# Mutating a minibinder against an archaeal oxidoreductase delta subunit

The target is the delta subunit of an archaeal 2-oxoglutarate oxidoreductase, or possibly one domain of it.

Target sequence: MSLNQQTQVSTRGKKSFEVLVIKDRCKECSLCIELCPPKILERDSSYNRFGYRPTRVTDNSKCVGCRICEYACPEFAIFVKEVKQ

Its binding site spans helices, loops and strands, mixing hydrophobic and charged side chains. A 79-residue minibinder meets it mainly through its second and third helices.

Starting binder: SINYYRRRVRRIIAQDSDDAIDRLHDINYILSMRLLRAMRRIKKNGPEPYSDAMIEFMMILSVARMIVRYVKRRMGLNQ

The predicted pose of the binder on its target:
């Protein structure tokens, strides 16, 4: 009976994460997009100050906290922050 | 080897010079490209826990973590 509530019910009992993009540091390399396991990162349609289209987070609730995106970004433009409860 | 980059990252962090982040940027770029190649091999061959690709992937992540922690501290992002 509770199968349809798996993700929503479990969020109280686990850590939550926020993906932060510093848009003006991003240079469109796409490494974070390719490497994100839940595939919640995409190319923004808007341009930053330097003419690049930065990475955009499509659904932050699906972030699993692996931090691969922050480890892979050569420009230090994307970071993961743990959010308590 | 990945251990070479680990040693270089440790030295750069210890020196804590004004150009440390620029020097780490160069290393991080090399490691990010190797990380991508390792991930592609894992996708092609499967995620065996002791495969060469998985070991390289995990070793690169460990060095990248050192870099990101230091850069966050220097930039005042402290998380």
């Amino acid at each position: 009976m509770s199968l349809n509530q798996q993700t929503q019910v479990s969020t109280r009992g686990k850590k939550s994460f926020e993906v932060l993009v510093i848009k003006d540091r991003c240079k469109e390399c796409s490494l974070c997009i390719e490497l994100c396991p839940p595939k919640i990162l995409e190319r923004d349609s808007s341009y930053n100050r330097f003419g690049y289209r930065p990475t955009r987070v499509t659904d932050n609730s699906k972030c699993v906290g692996c931090r691969i995106c922050e480890y892979a970004c050569p420009e230090f433009a994307i970071f993961v922050k743990e959010v308590k409860q | 080897s990945i251990n070479y980059y680990r040693r270089r990252v440790r030295r750069i962090i210890a020196q804590d010079s004004d150009d440390a982040i620029d020097r780490l940027h160069d290393i991080n770029y090399i490691l990010s490209m190797r990380l991508l190649r390792a991930m592609r091999r894992i996708k092609k061959n499967g995620p065996e826990p002791y495969s060469d690709a998985m070991i390289e992937f995990m070793m690169i992540l460990s060095v990248a973590r050192m870099i990101v922690r230091y850069v966050k501290r220097r930039m005042g992002l402290n998380q």

All structures and binding effects described here are computed, not measured. Each variant is built on and compared with the baseline, the best design so far. Target residues are marked as such; all others belong to the binder.

## p.His25Lys

Predicted affinity is essentially unchanged. In helix 2, His25 hydrogen-bonds to target Glu75 and the target Pro74 backbone. Lysine instead forms a salt bridge with target Glu75 and touches target Phe76, but approaches positively charged target Arg25, so gains and costs may cancel.

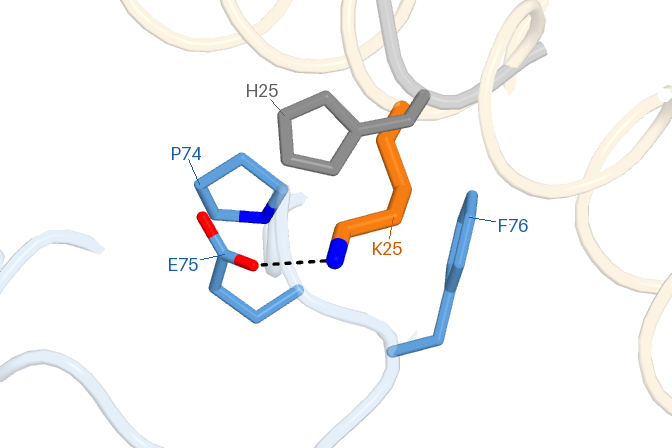
p.His25Lys beside target Pro74, Glu75 and Phe76, with the old side chain gray, the new one orange and target residues blue. These views use one predicted model apiece and draw its polar contacts as dashes; only those that persist from model to model count as bonds in the text.

## p.His25Lys, p.Asn28His and p.Ser32Ala

The calculation shows no clear preference. Lys25 again pairs with target Glu75 near positive charges. His28 keeps asparagine's hydrogen bond to the target Cys73 backbone and adds one to target Tyr71, while Ala32 loses serine's bond to target Ala72.

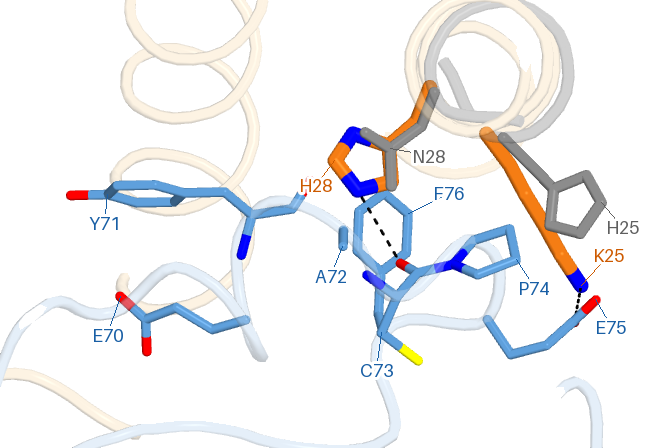
p.Asn28His and p.His25Lys with target residues Glu70 through Phe76.

## p.Tyr29Trp, p.Leu61Val, p.Ala64Val and p.Ile67Glu

Predicted binding stays level. Trp29 still rests on target Pro74 and adds a hydrogen bond to target Glu75. In helix 3, both valines maintain contact with target Tyr71, but Glu67 largely gives up isoleucine's packing against target Phe76.

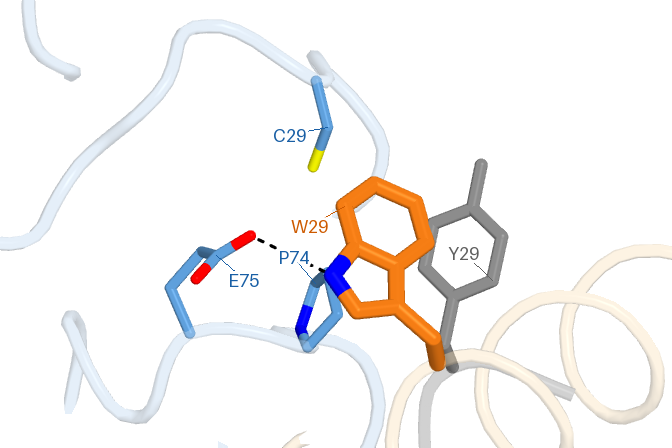
p.Tyr29Trp near target Cys29, Pro74 and Glu75.

## p.Ser32Ala

This mutation has little effect on predicted affinity. Alanine still touches target Ala72 but lacks the hydroxyl that bonded to its backbone, suggesting that this bond is dispensable here.

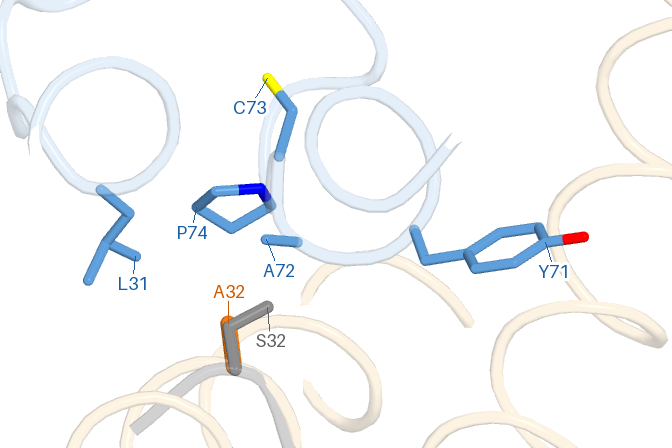
p.Ser32Ala near target Leu31, Ala72 and Pro74.

## p.Met39Tyr, p.Pro47Gly and p.Ala64His

Predicted affinity increases, and all three mutations enter the baseline. Tyr39 and His64 offer rings to target Leu35 and Tyr71 respectively, the same partners their predecessors touched. Gly47, in a loop, makes no lasting contact. Fuller packing may explain the gain, but no single mutation can be credited.

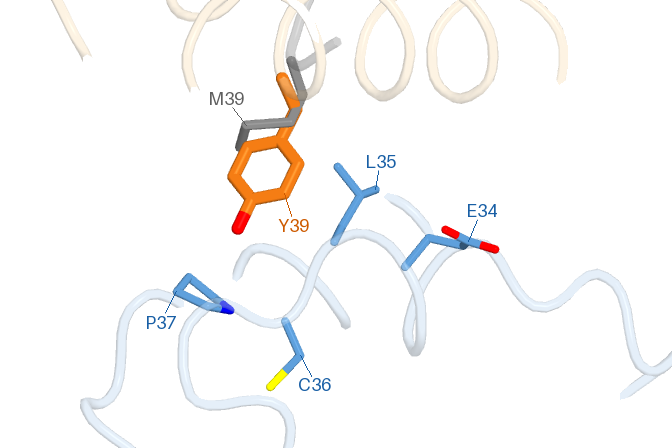
p.Met39Tyr beside target Glu34, Leu35, Cys36 and Pro37.

## p.Met33Leu, p.Leu35Asp and p.Leu61Asn

This variant is predicted to weaken binding sharply. Position 33 stays peripheral, and Asn61 still touches target Tyr71, but Asp35 mostly loses the contact leucine made with target Leu35. Placing charged and polar groups against hydrophobic surface is a plausible cost.

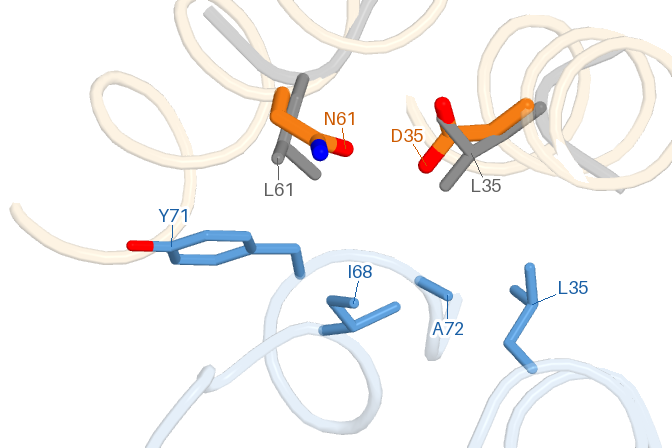
p.Leu35Asp and p.Leu61Asn facing target Leu35, Ile68, Tyr71 and Ala72.

## p.Asn28Asp

Predicted affinity holds steady. Aspartate cannot donate asparagine's hydrogen bonds to the target Tyr71 and Cys73 backbones, yet still lies against target Pro74 and Phe76. Those bonds apparently contribute little net benefit.

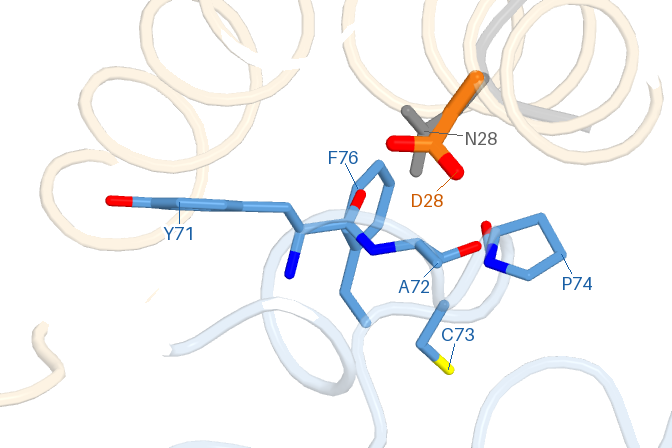
p.Asn28Asp near target Tyr71, Cys73, Pro74 and Phe76.

## p.Ser32Ala, p.Leu36Tyr, p.Tyr39Thr and p.Val68Ala

The calculation strongly disfavors this combination. Leu36 spans target Leu31, Glu34 and Leu35, whereas tyrosine reaches only the first, and Arg40 loses its salt bridge to target Glu34. Thr39 and Ala68 offer less surface, the latter leaving target Glu70. Ala32 was tolerated alone earlier, so the other mutations are likelier causes.

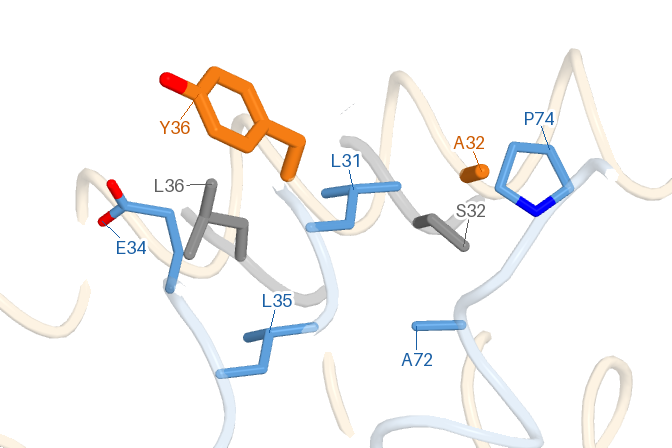
p.Ser32Ala and p.Leu36Tyr near target Leu31, Glu34, Leu35 and Ala72.

## p.Tyr29Phe, p.Leu35Phe, p.Tyr39Glu and p.Lys72Arg

Predicted affinity decreases steeply. Phe29 loses target Leu31, but Phe35 gains target Ile68, and Arg72 keeps the salt bridge to target Glu70 while adding a hydrogen bond to the target Val80 backbone. The contacts hardly explain the drop, though Glu39's charge may sit poorly against target Leu35.

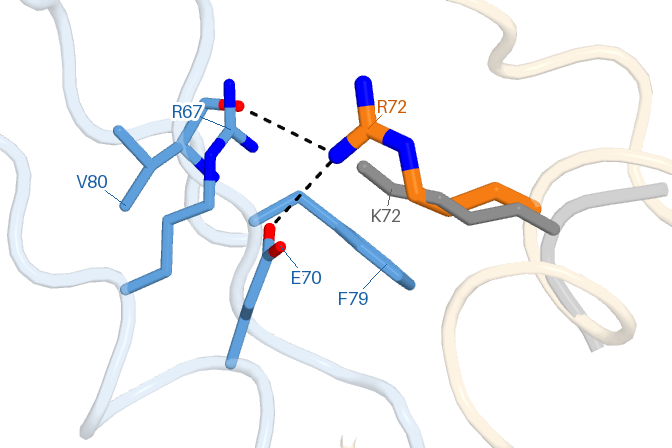
p.Lys72Arg among target Arg67, Glu70, Phe79 and Val80.

## p.His25Asn, p.Tyr29Thr and p.Val71Leu

These mutations are predicted to destabilize the complex greatly. Asn25 loses histidine's hydrogen bond to target Glu75, and Thr29 no longer reaches target Leu31 or Pro74. Leu71 stays on target Phe76. The smaller side chains in helix 2 probably leave this patch poorly covered.

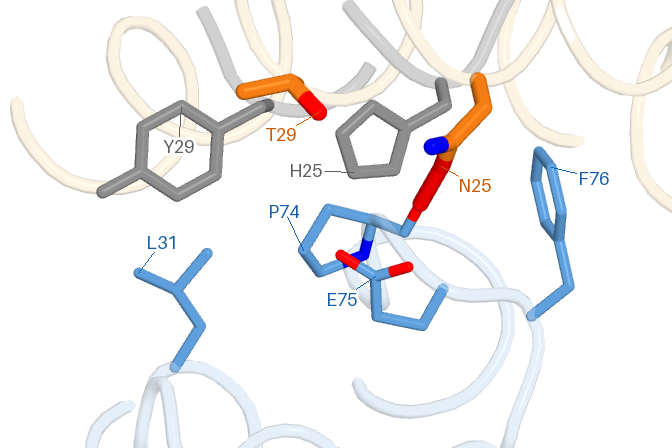
p.His25Asn and p.Tyr29Thr near target Leu31, Pro74, Glu75 and Phe76.

## p.Lys72Leu

Predicted affinity decreases. Leucine preserves packing on target Phe79 and removes a positive charge near target Arg67, but sacrifices the salt bridge to target Glu70. That bridge seems worth more than the repulsion costs.

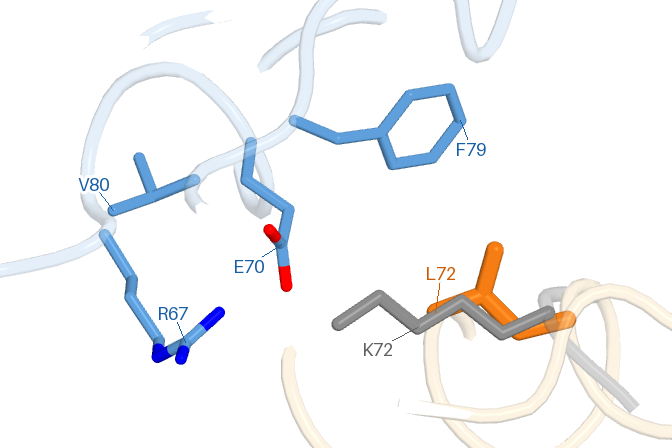
p.Lys72Leu among target Arg67, Glu70, Phe79 and Val80.

## p.Gln79Phe

This mutation is predicted to strengthen binding and joins the baseline. At the binder's C-terminus, glutamine touches only target Lys81. Phenylalanine also reaches target Leu20 and Phe79, so its ring probably helps by covering this hydrophobic strand surface.

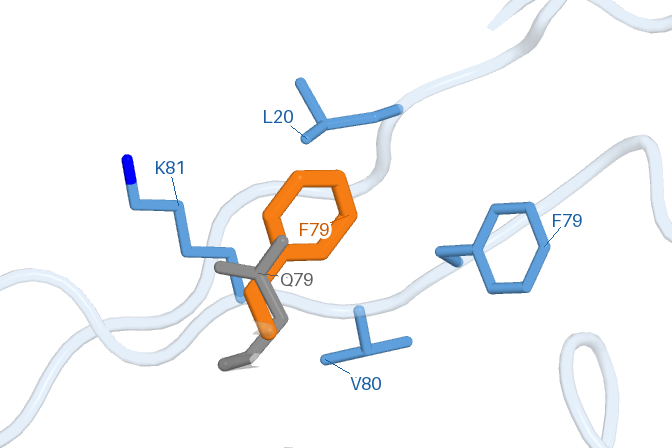
p.Gln79Phe beside target Leu20, Phe79, Val80 and Lys81.

## p.His25Leu, p.Arg40Gln and p.Val68Ile

A large decrease in predicted affinity follows. Leu25 cannot hydrogen-bond to target Glu75, and Gln40 loses the salt bridge to target Glu34. Ile68 adds packing on target Phe76 and Phe79, which apparently fails to compensate for leaving both glutamates without these partners.

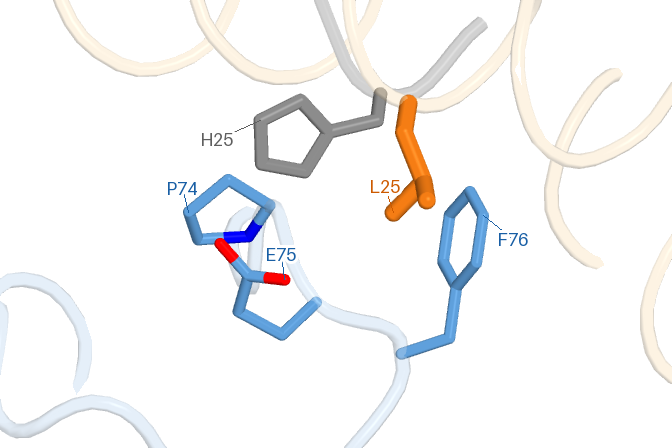
p.His25Leu near target Pro74, Glu75 and Phe76.

## p.His25Lys, p.Ser32Ala, p.Tyr39Phe and p.Met75Leu

The calculation disfavors this variant. Lys25 pairs with target Glu75 and Phe39 stays on target Leu35, but Ala32 loses its backbone bond and target Leu31, while Leu75 only grazes target Arg25, which methionine packed against. Several small losses may add up.

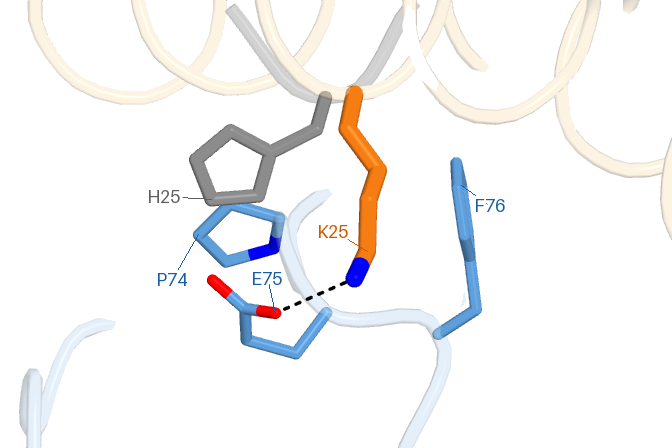
p.His25Lys beside target Pro74, Glu75 and Phe76.

## p.Leu36Met, p.Leu61Tyr, p.His64Arg and p.Phe79Leu

Together these are predicted to weaken binding substantially. Tyr61 and Arg64 add hydrogen bonds to the target backbone, Arg64 extending the one His64 makes to target Tyr71. However, Met36 loses target Glu34 and Leu35, and Leu79 loses target Lys81. Lost packing may outweigh the new bonds.

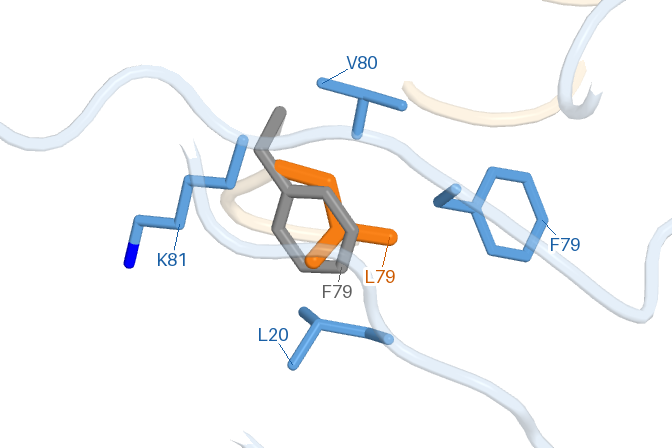
p.Phe79Leu beside target Leu20, Phe79, Val80 and Lys81.

## p.Arg23Lys

Predicted affinity barely moves. Neither side chain makes sustained contact with the target from this helix 2 position, and the charge is conserved.

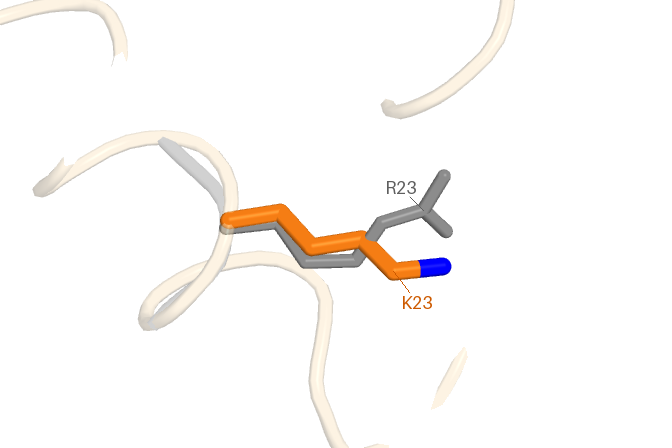
p.Arg23Lys, with no target residue close enough to draw.

## p.Ile21Leu, p.His64Tyr, p.Val71Ile and p.Phe79Val

The complex is predicted to be much less stable. Ile71 stays on target Phe76, but Leu21 mostly slips off it. Tyr64 lacks histidine's hydrogen bond to target Tyr71, and Val79 falls short of target Leu20. Any of these losses could contribute.

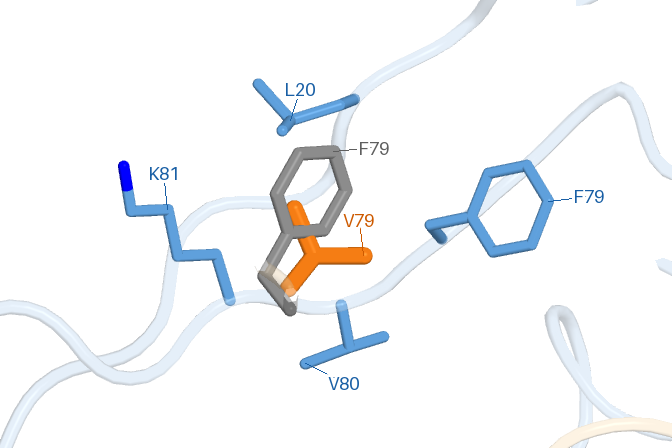
p.Phe79Val near target Leu20, Phe79, Val80 and Lys81.

## p.Leu24Met, p.His25Lys, p.Met33Leu and p.Met66Ile

Predicted affinity increases, making this the new baseline. Met24 packs against target Phe76, which leucine only brushed. Lys25 also reaches that ring and forms a salt bridge with target Glu75. Positions 33 and 66 make little or no contact. Since Lys25 alone was neutral earlier, the gain may depend on the combination.

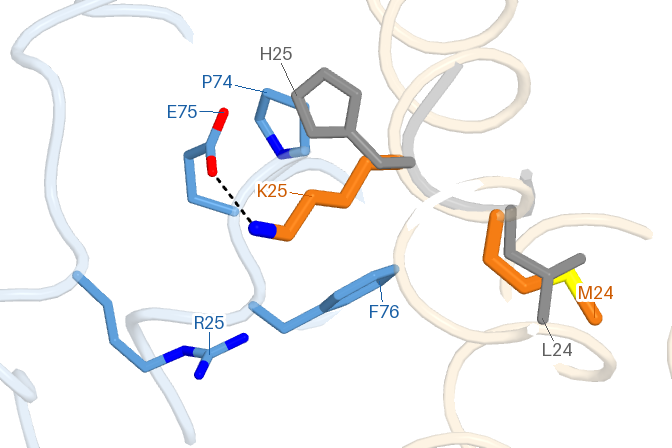
p.His25Lys and p.Leu24Met near target Arg25, Pro74, Glu75 and Phe76.

## p.His64Met

This mutation is predicted to weaken binding. Methionine touches target Tyr71 and Ala72 but cannot reproduce histidine's backbone hydrogen bond, and helix 2 loses some packing on target Leu31 and Leu35. Histidine's compact, polar ring seems the better fit.

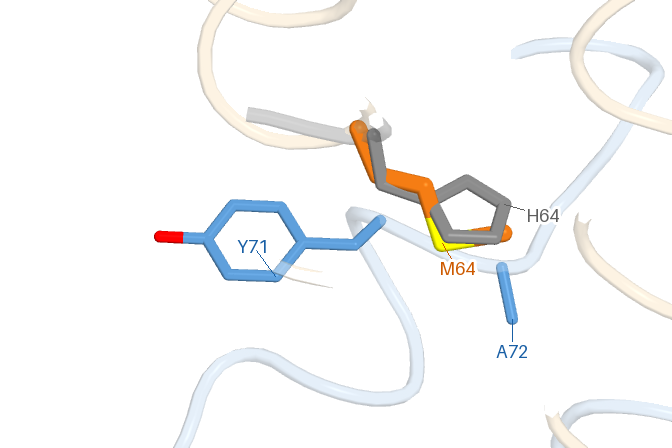
p.His64Met beside target Tyr71 and Ala72.

## The final design

The best design carries p.Leu24Met, p.His25Lys, p.Met33Leu, p.Met39Tyr, p.Pro47Gly, p.Ala64His, p.Met66Ile and p.Gln79Phe. Its interface is confidently modelled, and its predicted affinity is far higher than at the start.

Final binder: SINYYRRRVRRIIAQDSDDAIDRMKDINYILSLRLLRAYRRIKKNGGEPYSDAMIEFMMILSVHRIIVRYVKRRMGLNF

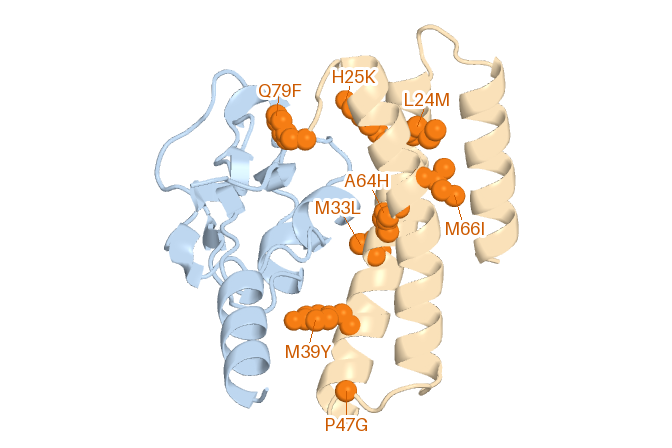
The final complex, with the target pale blue, the binder pale orange and side chains that differ from the start as orange spheres.

## What this target wants from a binder

The predictions favor broad hydrophobic coverage supported by specific polar contacts. Single mutations give the clearest evidence: an aromatic ring at position 79 over target Leu20 and Phe79, lysine at 72 pairing with target Glu70, and histidine at 64 packing and hydrogen-bonding against target Tyr71.

Combined mutations support the rest less directly. The favored design surrounds target Phe76 with nonpolar side chains at 21, 24, 67 and 71, and covers target Leu31, Leu35 and Pro74 with Tyr29, Leu35, Leu36 and Tyr39. Target Glu75 appears to want histidine or lysine at 25, and target Glu34 is met by Arg40. Positions 23, 28 and 32 tolerate the single substitutions tried.

The calculation argues against acidic residues facing target Leu35, shrinking the side chains at 29 or 79, replacing Leu36, and leaving the target's interface glutamates unpaired. Extra backbone hydrogen bonds do not reliably raise predicted affinity, especially when packing is lost alongside them.